Biochemist: What surface does this minibinder cover on UvsE, the UV damage repair endonuclease from Bacillota?

The target is MSTNIKRRLVIENDEKNYTINDVLLISSKIGIPVVFDNLHHEINGDNSDIKEIILKCRKTWREKDGLQKIHYSQQAKGKKVGKHSDTIEPKTFLNFLKKIKGIDLDIMFEVKDKNISVEKIHDILKNKAHV

The starting binder is MRILGSENPPISKEEAKEIFEELKEFFKENGELVSSEEYDGYYILLVKVVGMNLRADIFPNYDQIILKPQ

Folding the sequences together gives this model.
Amino acid sequence: MSTNIKRRLVIENDEKNYTINDVLLISSKIGIPVVFDNLHHEINGDNSDIKEIILKCRKTWREKDGLQKIHYSQQAKGKKVGKHSDTIEPKTFLNFLKKIKGIDLDIMFEVKDKNISVEKIHDILKNKAHV
Amino acid sequence: MRILGSENPPISKEEAKEIFEELKEFFKENGELVSSEEYDGYYILLVKVVGMNLRADIFPNYDQIILKPQ
Repeated sequence: MSTNIKRRLVIENDEKNYTINDVLLISSKIGIPVVFDNLHHEINGDNSDIKEIILKCRKTWREKDGLQKIHYSQQAKGKKVGKHSDTIEPKTFLNFLKKIKGIDLDIMFEVKDKNISVEKIHDILKNKAHV
Repeated sequence: MRILGSENPPISKEEAKEIFEELKEFFKENGELVSSEEYDGYYILLVKVVGMNLRADIFPNYDQIILKPQ
């Protein structure tokens, strides 16, 4: 596959039809990397340890695919199940980071305010590092 | 670790066509290409892999192509 496809094409678990285990099976057949989506897993998954799930997904990312990526979002309060929040609530996200400590990966925020939440979290993490 | 709002530049119309043509050939060889549809500037692939139905939408102005369960 071309460089443009390798950097862009992924498989993701969804909130309704296919679990993370289903998409891992698909990936094993066609060699497309799996992006774990945390919110979809909360809706359409089990109580499996998310660190273990992310490590399984890591195996679908070859050197040519780059660093593993996951999608992170939060449920919009009072909205349809699966609706992404307008902004990332930091305490909940920092608790998520504790659960996955030790894994080197990229986290893509799926949130309405996009880079505003990214900068907010970077500022919080920067301030913790200056202690 | 990086925390990102986007990673790649958006797909151009020219890139979308190239990706569509390459993915059609890929899914003919890897699984089953159920259908391919071309509209002005965007493309849809329906595929089946191990009995599971998947959809890829290739849109200009998006940075990723997500193979989604149907």

Structural biologist: It pairs with two target strands, around V10 and I107, and covers neighbouring side chains, including R8, Y18, I26, I30 and F93. All structures and effects on binding here are computed, not measured.

Biochemist: What does N8Q/P10W/V50W/N53I do?

Structural biologist: It comes out far behind in the prediction. Binder Q8 loses a hydrogen bond to the backbone of target R7, and neither tryptophan finds new partners. No single change can be blamed.

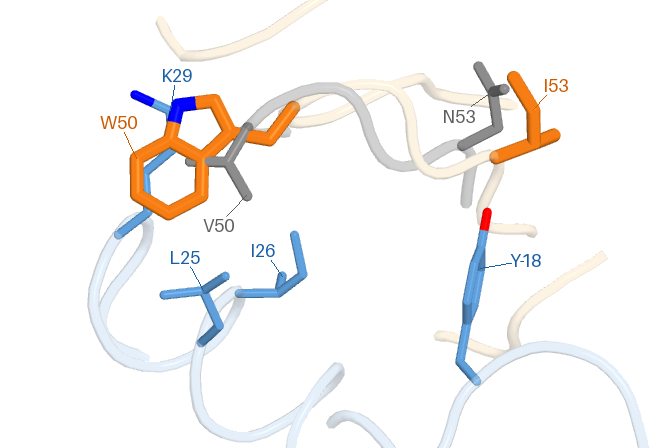
V50W/N53I near target Y18, L25 and K29, with old side chains gray, new ones orange and target residues blue. Dashes in these pictures mark polar contacts in a single prediction; the discussion ignores those that don't recur across predictions.

Biochemist: And P69A?

Structural biologist: That is predicted to improve binding, and becomes the working design. Proline touches target D14 and Y18, whereas alanine touches N17 and Y18. Alanine may fit this binder strand better because its backbone is less constrained.

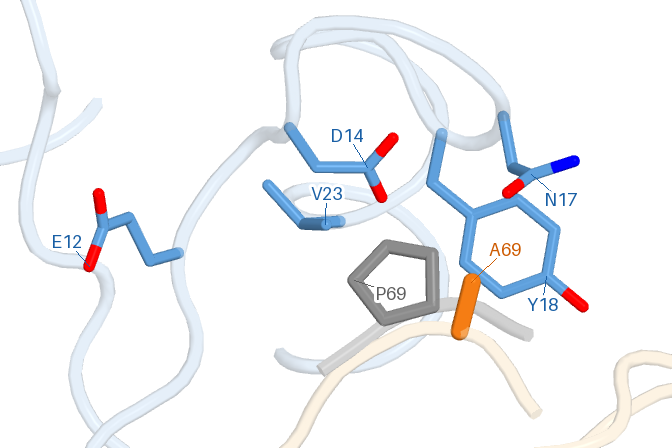
P69A beside target D14, N17 and Y18.

Biochemist: What about adding E18T/F26L/N30M/Q64N?

Structural biologist: The mutant is predicted to bind far worse. Binder F26 nestles against target M1, I30 and I32, while leucine only grazes M1. Position 64 also trades its hydrogen bond with target H71 for bonds to K69 and the R8 backbone.

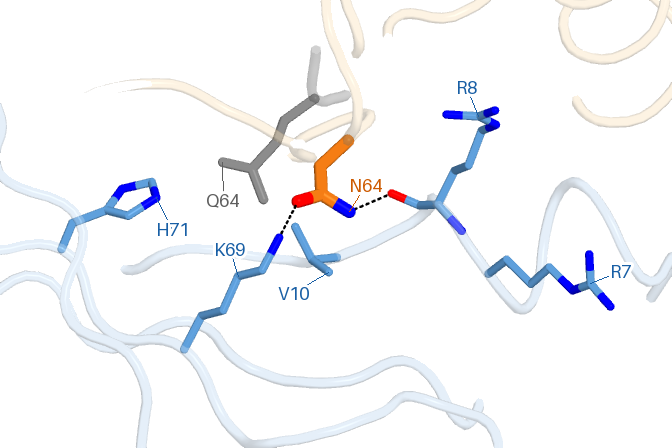
Q64N near target R8, K69 and H71.

Biochemist: How does E15L fare?

Structural biologist: It is predicted to be harmless, but no better, so it is not kept. The binder helix gives up a salt bridge to target R8, which therefore seems dispensable.

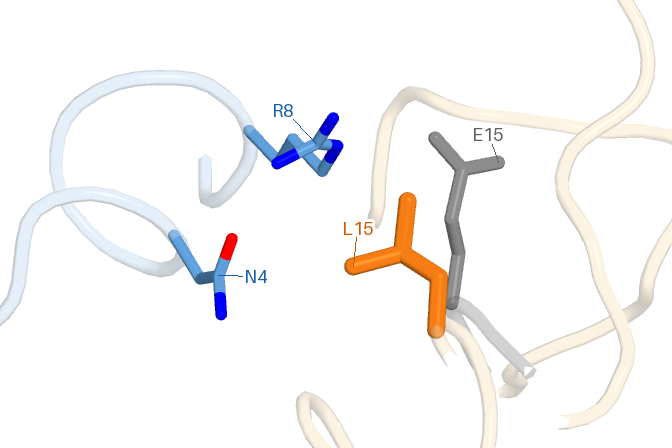
E15L beside target N4 and R8.

Biochemist: And G5S/S6D/I19L/V50L?

Structural biologist: Predicted binding is about the same, and the working design stands. Serine in the binder loop reaches target K114 and hydrogen-bonds to N115, but position 19 lets go of target N4 and I5. Gains and losses may cancel.

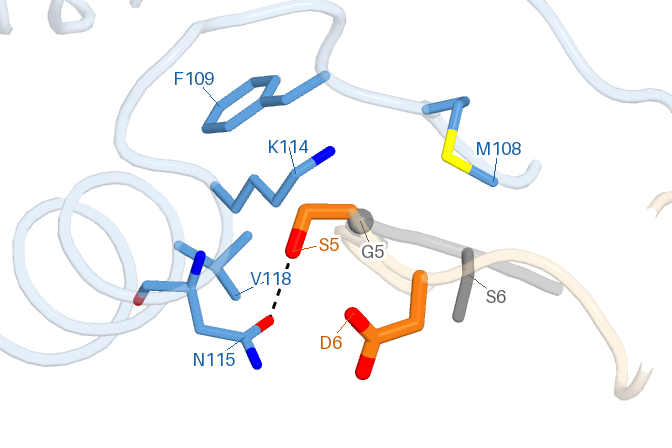
G5S/S6D near target M108, K114 and N115.

Biochemist: What happens with P10D/E15D/N53V/L54H?

Structural biologist: It is predicted to impair binding. Binder position 15 loses its salt bridge to target R8, and position 53 its backbone bond to target Y18. Histidine hydrogen-bonds to Y18 but lacks leucine's contact with target I26.

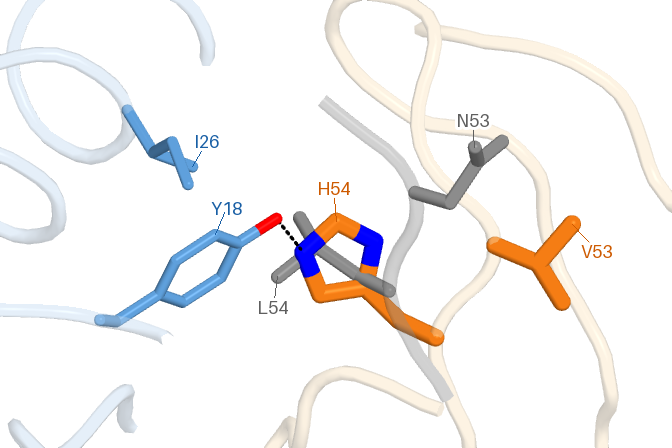
L54H/N53V beside target Y18 and I26.

Biochemist: And L54A alone?

Structural biologist: That comes out behind in the prediction. Leucine spans target Y18 and I26 from a binder strand, and alanine holds neither, suggesting that this patch needs a sizeable nonpolar side chain.

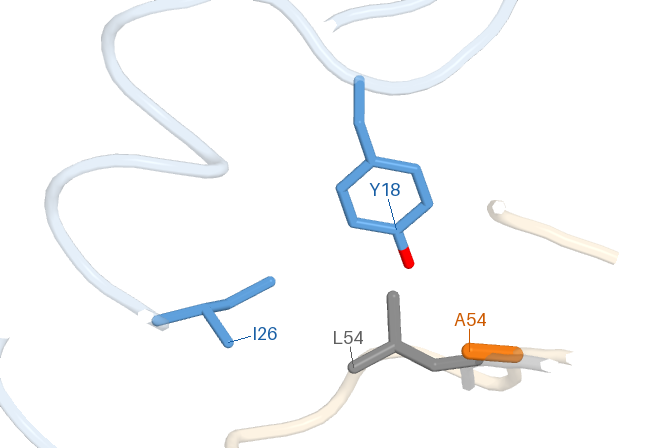
L54A beside target Y18 and I26.

Biochemist: What about P9Y/I11K/I19L/Q64E?

Structural biologist: It comes out about level in the prediction and is set aside. Binder E64 forms a salt bridge with target K69 and touches V10, perhaps offsetting the contacts with target R8, N4 and I5 lost at the other changed positions.

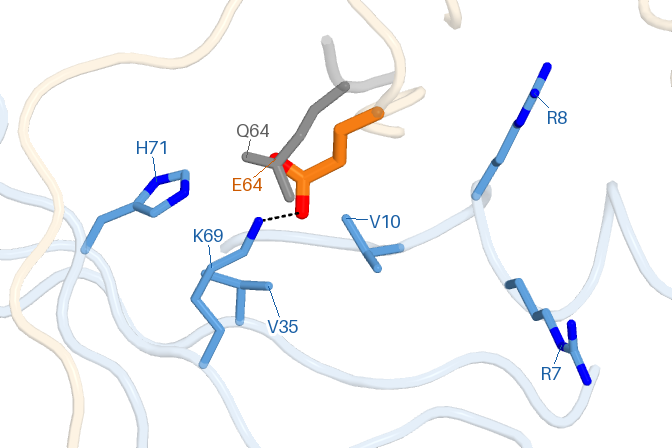
Q64E near target V10, K69 and H71.

Biochemist: How does G5T/E15L/Y62Q/I66V do?

Structural biologist: This mutant is predicted to bind better, and all four changes join P69A in the working design. Where glycine only skims the surface, binder T5 meets target K114 and hydrogen-bonds to N115. Binder V66 sits closer than isoleucine to target V10 and E12, binder Q62 bonds through its backbone to target R8, and binder L15 rests on target N4. E15L alone is neutral in the prediction, so the gain probably involves the others, though none is isolated.

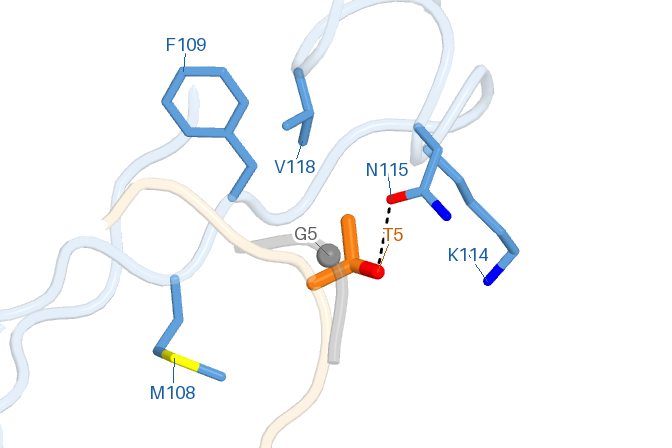
G5T near target K114, N115 and V118.

Biochemist: From there, what does M1F/E22R/L54E/A69K do?

Structural biologist: It is predicted to be very harmful. Phenylalanine adds contacts with target L105 and L125, but the backbone bond to target D104 goes. Binder position 22 loses its hydrogen bonds to target S2, and position 54, now charged, leaves target I26. Those losses may outweigh the extra packing.

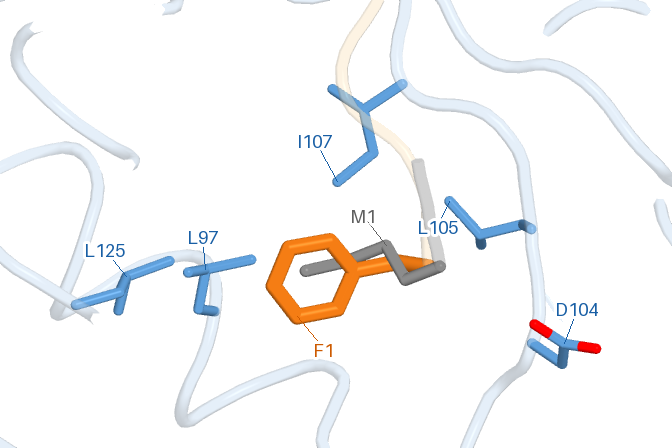
M1F among target L97, D104, L105, I107 and L125.

Biochemist: And R2Y/N8D/I11Q/N53V?

Structural biologist: In the prediction it falls far behind. Tyrosine preserves the strand pairing but cannot replace arginine's salt bridge to target D106. Binder positions 8 and 11 also loosen their hold on target R8, so the cost may be shared.

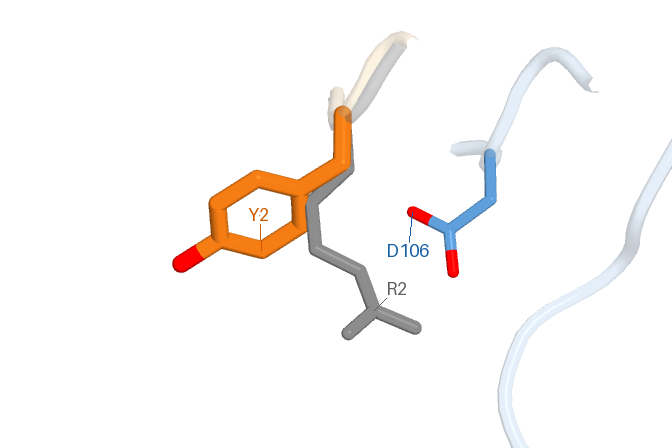
R2Y beside target D106.

Biochemist: What about L4Y?

Structural biologist: It is predicted to bind worse. Tyrosine keeps leucine's backbone bonds to target I107 and F109 and its contacts with D106 and M108, and also leans on I107. These local contacts don't explain the decline.

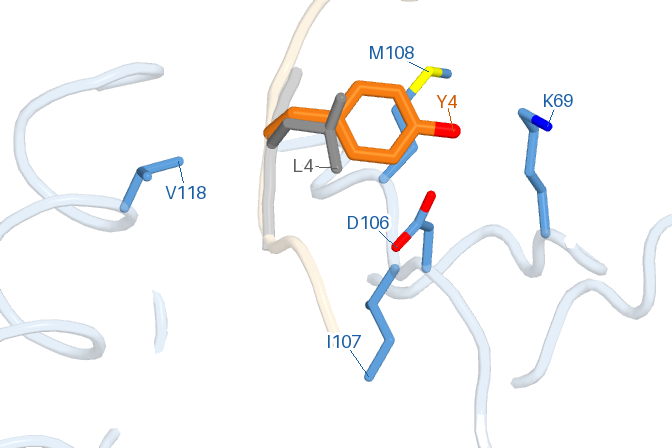
L4Y near target D106, I107 and M108.

Biochemist: And I3A/V50D/M52I/L54I?

Structural biologist: Together they are predicted to impair binding. Binder I3 fits among target F93, F109, V118 and H122, while alanine reaches only F109. Binder D50 gains a salt bridge to target K29, but positions 50 and 52 lose target L25, and position 54 loses target Y18. Reduced nonpolar packing is a plausible cause.

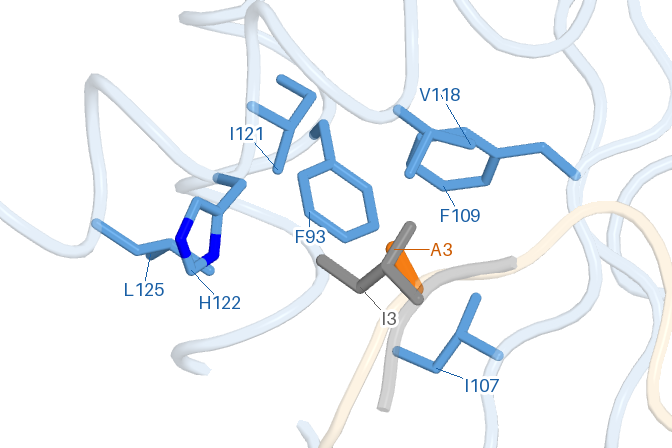
I3A among target F93, F109, V118 and H122.

Biochemist: How does F26I fare?

Structural biologist: This single change is predicted to be very harmful. The ring's contacts with target M1, I30 and I32 shrink to a light touch on I30. Being hydrophobic is apparently not enough without the ring's reach and shape.

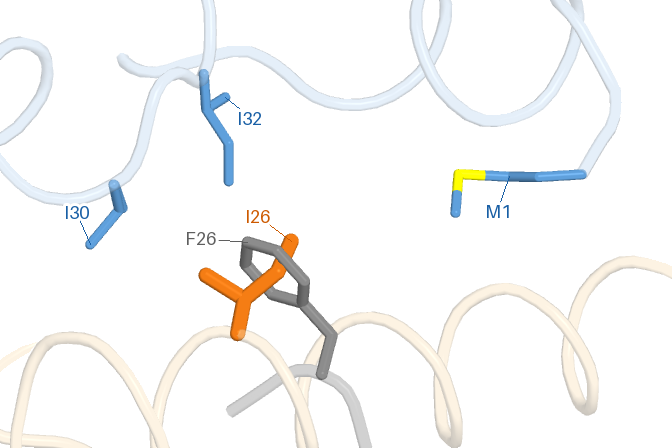
F26I near target M1, I30 and I32.

Biochemist: And Q64N by itself?

Structural biologist: It comes out behind in the prediction. The amide, on a side chain one carbon shorter, bonds to target K69 instead of H71. Length may matter more than that particular bond, since glutamate also lacks it yet appears in a mutant that holds level.

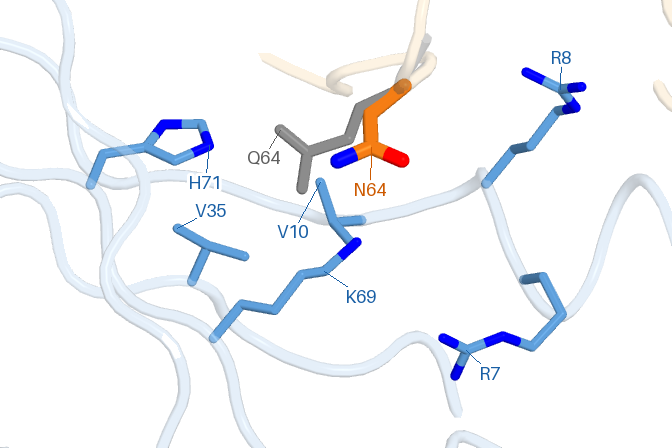
Q64N near target V10, K69 and H71.

Biochemist: What happens with F26M/I65M/L67Y/A69V?

Structural biologist: The mutant is predicted to bind far worse. Binder M26 has no lasting target contact, echoing the other replacements of that ring. Binder M65 keeps its strand pairing, but Y67 loses the backbone bond to target E12 and shifts from target I11 to L9 and I32. Binder V69 loses target N17.

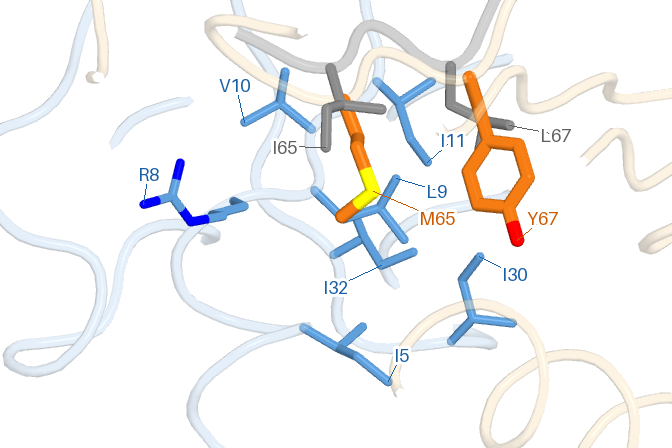
L67Y/I65M near target L9, V10, I11 and I32.

Biochemist: And V66M?

Structural biologist: It is predicted to be harmful, although methionine retains target V10 and E12 and adds I11. The contacts at this position offer no clear reason, but branched valine may support the binder strand better.

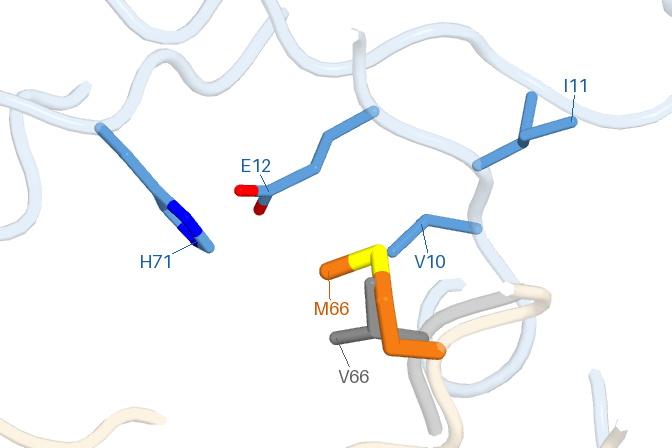
V66M beside target V10, I11 and E12.

Biochemist: Which design is best overall?

Structural biologist: The working design carrying G5T/E15L/Y62Q/I66V/P69A, which is predicted to bind far better than the start, with a confidently modelled interface.

Its sequence is MRILTSENPPISKELAKEIFEELKEFFKENGELVSSEEYDGYYILLVKVVGMNLRADIFPNQDQIVLKAQ

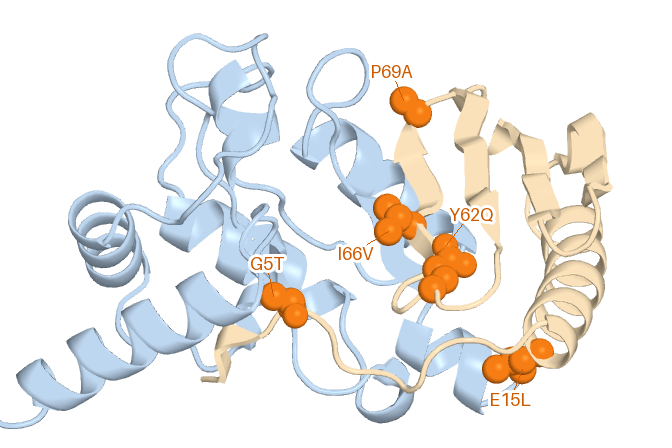
The whole final complex, with the target pale blue, the binder pale orange and the side chains of G5T/E15L/Y62Q/I66V/P69A as orange spheres.

Biochemist: So what does this target want from a binder?

Structural biologist: The predictions favor backbone pairing at two sites: binder R2 and L4 with target I107 and F109, and binder I65 and L67 with target R8, V10 and E12. Around these they favor well-fitted nonpolar side chains, most clearly binder F26 against target M1, I30 and I32, and binder L54 across target Y18 and I26. Single changes also support leucine at binder position 4, glutamine's length at 64, valine over methionine at 66 and alanine over proline at 69.

With less certainty, since the evidence comes from combined changes, they favor arginine at binder position 2 for target D106, isoleucine at 3 for the pocket by target F93, a small hydroxyl side chain at 5 for target N115, and glutamate at 22 for target S2. They argue against replacing the ring at 26, making 54 small or polar, shortening 64, or putting larger side chains at 4 and 66, even when these touch more of the target.